The target is an HMA domain-containing protein from Methylobacteriaceae.

Target sequence (residues cited without a prefix): MVRYKVEKMGCGGCAKGVTRAVLGVEPEARVDIDLGAKLVTVSGAGGPAERIARAITAAGYPAEPLPAAA

Starting antibody Fv (H: for heavy, L: for light, each numbered sequentially): VH: QVQLVESGGGVVRPGRSLRLSCAASGFTFSDYTMNWVRQAPGKGLEWVAYISSLSDTIYYRDSVKGRFTISRDDSKNTLYLQMNSLRTEDTAVYYCARLRSIKVSKPPSDDDDDVWGLGTTVTVSS VL: DIVMTQSPLSLSVTPGEPASISCRSSQSLDEDDDFDLVDWYLQKPGHSPQLLIYLASNRASGVPDRFSGSGSGTEYTLKISRVEAEDVGVYYCMQKWEYPLTFGQGTKLEIK

This is the structural model for those sequences.
Amino acid sequence: MVRYKVEKMGCGGCAKGVTRAVLGVEPEARVDIDLGAKLVTVSGAGGPAERIARAITAAGYPAEPLPAAA
Amino acid sequence: QVQLVESGGGVVRPGRSLRLSCAASGFTFSDYTMNWVRQAPGKGLEWVAYISSLSDTIYYRDSVKGRFTISRDDSKNTLYLQMNSLRTEDTAVYYCARLRSIKVSKPPSDDDDDVWGLGTTVTVSS
Amino acid sequence: DIVMTQSPLSLSVTPGEPASISCRSSQSLDEDDDFDLVDWYLQKPGHSPQLLIYLASNRASGVPDRFSGSGSGTEYTLKISRVEAEDVGVYYCMQKWEYPLTFGQGTKLEIK
């Protein structure tokens, strides 16, 4: 799983937009949104984290993948 | 299994401090955001504070801001609430809670439903 | 802050009869019907709150199908199709649209 920091995700509408962007490129993924932390957790994705980050960014929400826990 | 157990409640006079602890078990504590929710005697539920899984984001309700500090120690699977400058209106049962996040699953997953402790009672009276 | 206003604040229901609880928010809580950031809780006497409904209409694990949620925008409803004695307690709506998270005042359900 990969976590993404999405600083502009400030409300429920933003969370929905981010979720749709992720599922648009990874339709089998599981998406977990923490609005408070501006954190998106994606699991079950087959493709690279950068693809998801670009999709979220293209939807208007600049996204940065966080490093995996060591 | 999945469990949250609060401790540290008591009876104190106004202006004093208490530290609440919440021991988590049965899940990977470091993966979850955590909350404190309180309930004054005979009253409704009131959200108090939030800490993100990375501890990089913290929110408080306005009435406790500057007096209460939420923190976590992931190596001990423990959530804390440091309560300073206590007031009579802080009298409540304090719940430790892992609230369900916004999830979209395929297939749906139910194992991330809410987890609440039994609560610990804080009484602030002169 | 988003204010959640519940109605009624108290219900007395004969077992087997339906019950309906409404919750009005001070601002809209949705972008469409599938993503309404309102949860419903039951607090049984002497117990911690338990999640019943999340995202306005989805039942939490182990919640009987006699519980249902609906609504959008500013109006949300919890329905119990046939009240049972175990349903006694206080029901709360909660919004997760923004911080601070806020609950409704609670609706106490009692058996006649």

Every structure and every statement about binding here comes from prediction, not measurement.

Round 1 pairs L:F35Y with L:Y99F and is predicted to impair binding. In the starting design, L:F35 in CDR-L1 rests against helix residues A15 and K16, and L:Y99 in CDR-L3 lies on G36. One ring gains a hydroxyl and the other loses one, but the variant cannot be placed reliably, so neither can be blamed. The start remains the parent, the design on which the next swaps are made.

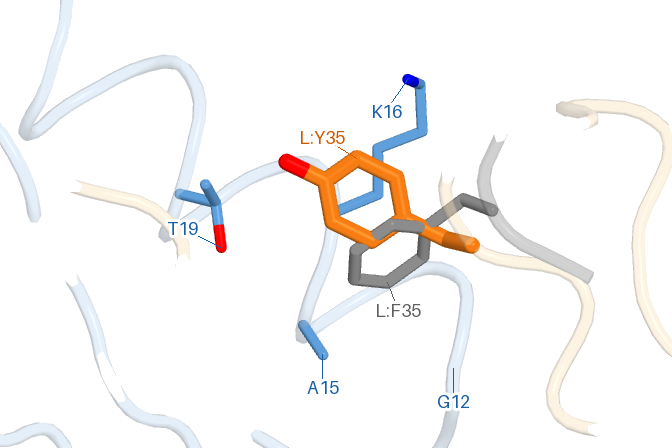
L:F35Y overlaid on the parent's pose, with the old side chain gray, the new one orange and target residues G12, A15, K16 and T19 blue. Each close-up shows one of several predicted models, with close polar atoms joined by dashes; only those that persist from model to model count as bonds in the text.

Round 2 tries H:S101K with L:K96Q, and predicted affinity holds about level. H:S101 in CDR-H3 hydrogen bonds to D32 on a target strand, whereas lysine only leans against it. L:96 grazes L35 either way, and a new salt bridge from L:D34 to R20 brings no net benefit. The parent stays.

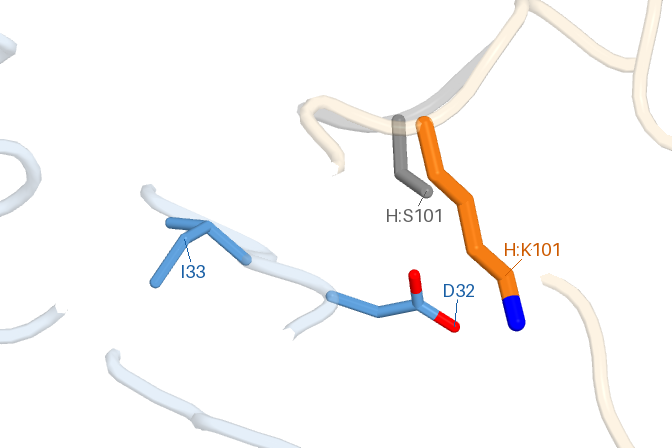
H:S101K beside target residues D32 and I33.

In round 3, H:T57Y is predicted to improve binding greatly. The threonine in CDR-H2 covers G36 and A37. Tyrosine keeps both, extends along K38 and hydrogen bonds to E7, so the gain probably comes from a broad ring carrying a polar tip beyond threonine's reach. Elsewhere, L:D30 settles against K16 and L:F35 against T19. This becomes the parent.

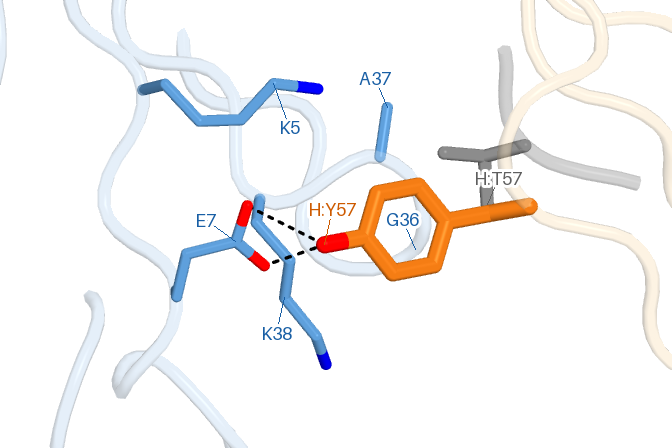
H:T57Y with target residues K5, E7, G36, A37 and K38.

Round 4 combines L:D30S and L:F35Q, and predicted affinity decreases sharply. In the parent, L:D30 forms a salt bridge with K16 while L:F35 lies across A15, K16 and T19. Removing both charge and ring plausibly loosens the hold on this helix, though there is no trustworthy model of the variant to check. Both swaps are dropped.

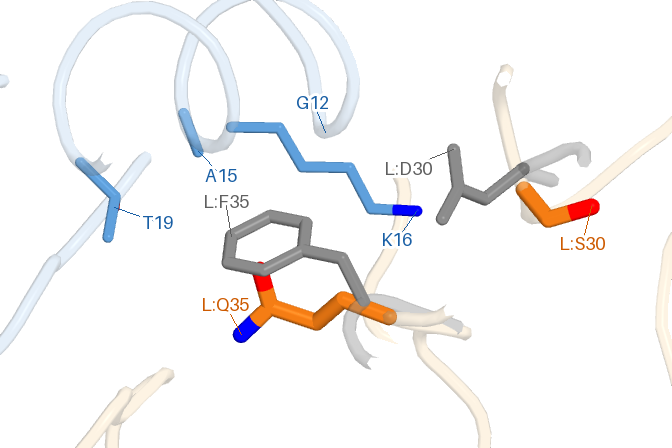
L:F35Q and L:D30S near target residues G12, A15, K16 and T19.

Round 5, L:Y99N, is expected to give a weaker binder and is set aside. Tyrosine sits on G36, which asparagine hardly reaches. Glycine leaves its backbone exposed, and a flat ring likely covers that surface better than a short amide.

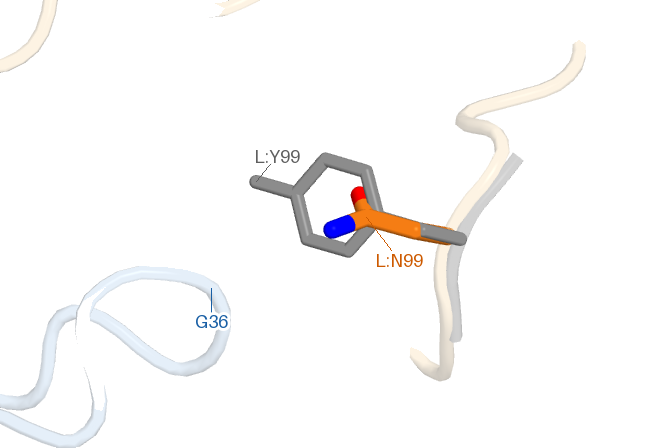
L:Y99N next to target residue G36.

H:V104E, in round 6, is predicted to impair binding severely. The valine nestles against T19 while its backbone pairs with that of V31. Glutamate yields no dependable pose; my inference is that a charge is costly to bury where the target's helix meets its strand. Valine stays.

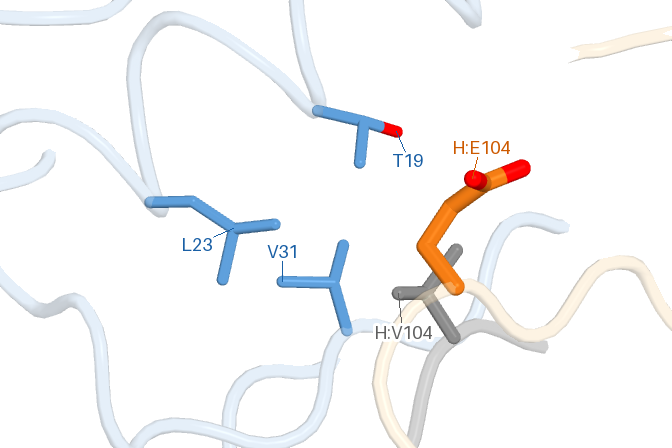
H:V104E among target residues T19, L23 and V31.

Round 7 makes the swap H:K103I, leaving predicted affinity essentially unchanged. Lysine lies along D32, and isoleucine touches R30 as well. H:D112 gains a salt bridge to R30 while H:T33 loses its hydrogen bond to D34, which may be an even trade. The parent is retained.

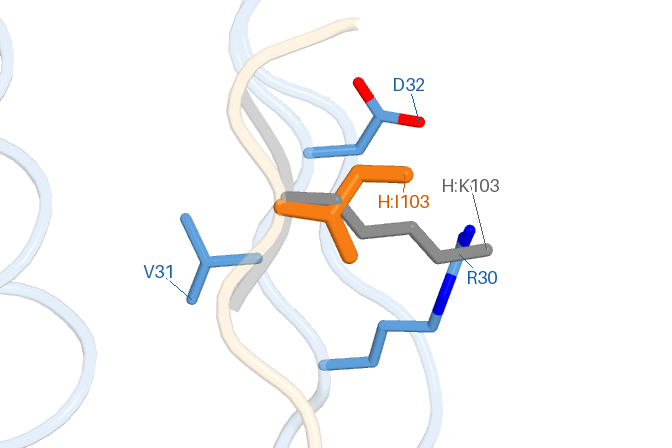
H:K103I against target residues R30, V31 and D32.

With H:Y57F in round 8, predicted affinity decreases. The ring still covers G36, A37 and K38, but without the hydroxyl it cannot bond to E7. The contacts of H:T33 with D34, H:S52 with A37 and H:D56 with K5 also lapse, suggesting that the hydroxyl helps seat the surrounding loops. Tyrosine is kept.

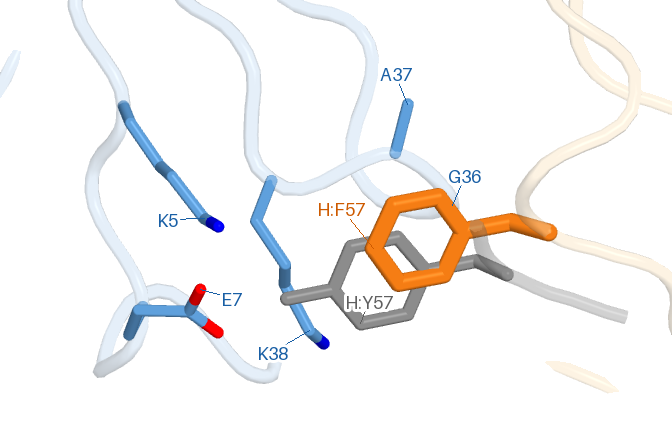
H:Y57F with target residues K5, E7, G36, A37 and K38.

Round 9 brings H:T33S together with H:S101N, and the result is expected to be a much stronger binder. Serine in CDR-H1 preserves threonine's hydrogen bond to D34. Asparagine at H:101 likewise preserves the bond to D32, and also fits against D32, I33 and D34. That fuller coverage of the strand is a plausible explanation, but neither swap is tested alone. Both pass into the new parent.

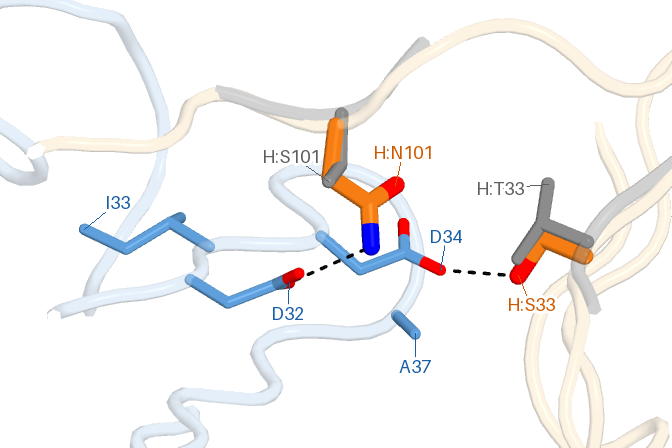
H:S101N and H:T33S facing target residues D32, I33, D34 and A37.

Round 10 tests H:L54K with L:F35Y and is predicted to leave binding much as it is. H:L54 only brushes R3, and lysine there brings like charges together. Tyrosine at L:35 hydrogen bonds to T19 and makes a backbone hydrogen bond with K16, but leaves A15, and L:D32 loses its salt bridge to K16. Gains and losses may cancel, and neither swap is kept. The result hints that L:Y99F was the costlier swap in round 1, though the backgrounds differ.

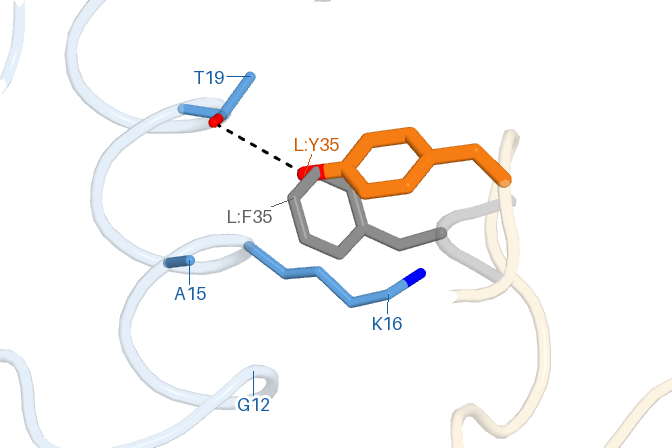
L:F35Y alongside target residues G12, A15, K16 and T19.

In round 11, H:S105R makes no appreciable difference to predicted affinity. Serine already contacts R30; arginine adds a salt bridge to E28 and a hydrogen bond to the A29 backbone. These may merely repay the cost of ordering and desolvating a long, charged side chain. Serine remains.

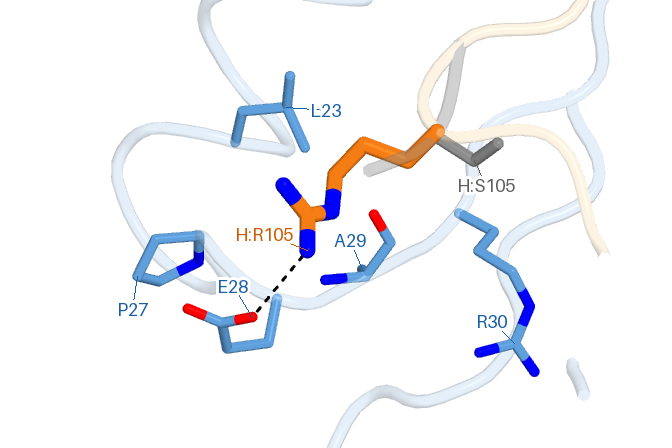
H:S105R near target residues L23, P27, E28, A29 and R30.

Round 12 applies H:Y57T, which is predicted to impair binding. Tyrosine spans G36, A37 and K38, whereas threonine only skims K5, G36 and A37. The E7 bond is not seen in this parent's model, so the ring's coverage seems to matter in itself. The parent stands.

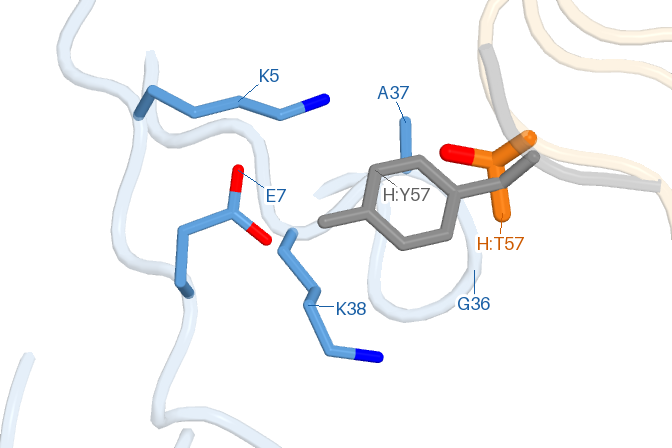
H:Y57T with target residues K5, E7, G36, A37 and K38.

Round 13 introduces H:S33Y and H:N101Y, and predicted affinity decreases steeply. The small residues' hydrogen bonds to D34 and D32 disappear. Both rings press on D34, and H:Y33 reaches out to L39 and T41. The whole pose moves, pulling H:Y50 off G36 and A37, and H:S52 off A37. There is apparently too little room for both rings, and the pair is discarded.

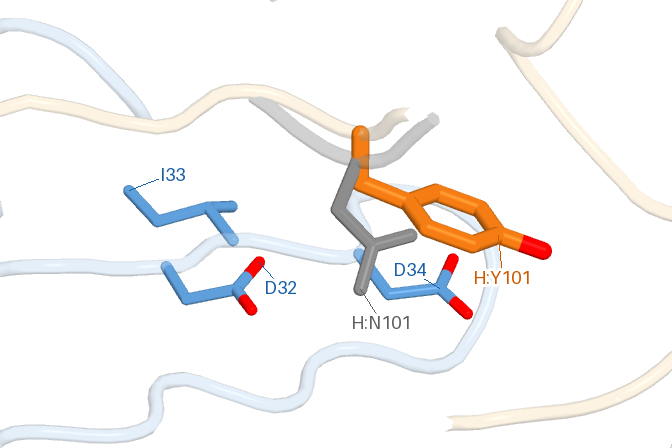
H:N101Y beside target residues D32, I33 and D34.

The round 14 variant, H:S33H with L:F35W, is expected to be a weaker binder. Histidine touches D34 without serine's hydrogen bond, and tryptophan keeps A15 and K16 but gives up T19. The salt bridge from L:D32 to K16 goes too. Either enlargement could be responsible, and neither is carried forward.

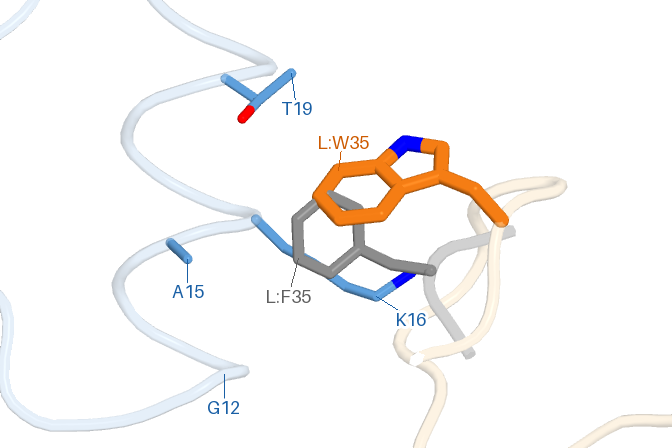
L:F35W alongside target residues G12, A15, K16 and T19.

Round 15 couples H:Y57P with L:K96H and is predicted to impair binding heavily. Proline retains only A37 from tyrosine's patch, and neighbouring H:D56 loses its salt bridge to K5, perhaps because proline constrains the loop backbone. L:96 remains at the fringe of L35. Suspicion falls on proline, given the other swaps at H:57, although this pair does not isolate it. The parent is unchanged.

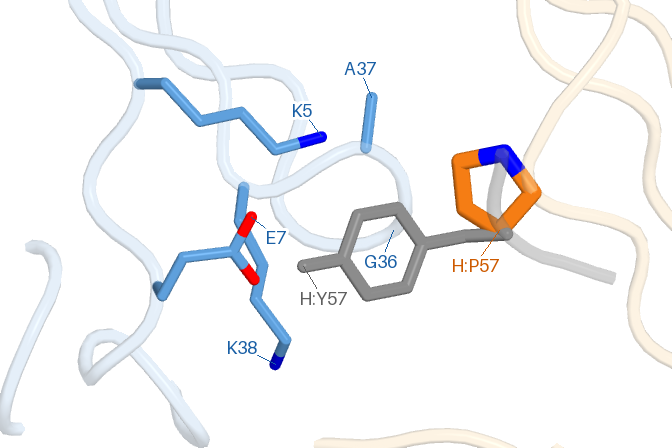
H:Y57P with target residues K5, E7, G36, A37 and K38.

Round 16 makes H:K103I on the current parent, and predicted affinity increases. Isoleucine stays against D32, giving up the salt bridge that lysine makes in this background. H:D112 pairs with R30 and no longer sits close to the like-charged D32, while L:F35 slips off A15 and H:I102 loses its packing against I33. The R30 bridge also appeared in round 7 without benefit, so relief of the repulsion may be the difference, though the contacts do not settle it. The swap is kept.

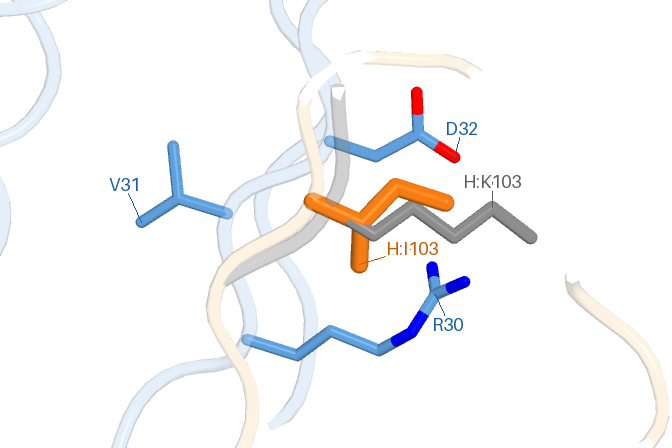
H:K103I facing target residues R30, V31 and D32.

The best design overall is this one, carrying H:T33S, H:T57Y, H:S101N and H:K103I, and it is expected to be a much stronger binder than the start.

Its sequence: VH: QVQLVESGGGVVRPGRSLRLSCAASGFTFSDYSMNWVRQAPGKGLEWVAYISSLSDYIYYRDSVKGRFTISRDDSKNTLYLQMNSLRTEDTAVYYCARLRNIIVSKPPSDDDDDVWGLGTTVTVSS VL: DIVMTQSPLSLSVTPGEPASISCRSSQSLDEDDDFDLVDWYLQKPGHSPQLLIYLASNRASGVPDRFSGSGSGTEYTLKISRVEAEDVGVYYCMQKWEYPLTFGQGTKLEIK

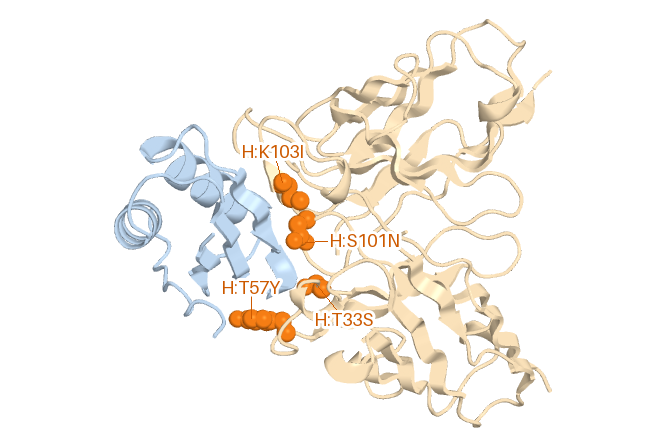
The final complex, with the target pale blue, the binder pale orange and the side chains that differ from the start as orange spheres.

The predictions favor a binder that covers the patch around G36 with aromatic rings. The clearest case is tyrosine at H:57, whose ring lies over G36 to K38 and whose hydroxyl can reach E7. Tyrosine is also preferred to asparagine at L:99, and H:Y50 and H:Y59 share this patch, though they are never varied.

Along the strand from R30 to D34, the models favor backbone pairing through H:I102 and H:V104, with small hydrogen-bonding side chains facing the aspartates: serine at H:33 together with asparagine at H:101. Once that pair is present, isoleucine is preferred to lysine at H:103. On the helix, they favor phenylalanine at L:35, with tyrosine perhaps tolerated, and nearby CDR-L1 aspartates facing K16 and R20.

Extra positive charge at H:54, H:101 or H:105 shows no predicted benefit in the variants tried. What the predictions argue against is bulk at H:33 and H:101, glutamate at H:104, stripping both ring and acid from CDR-L1, and trading away the tyrosines at H:57 and L:99.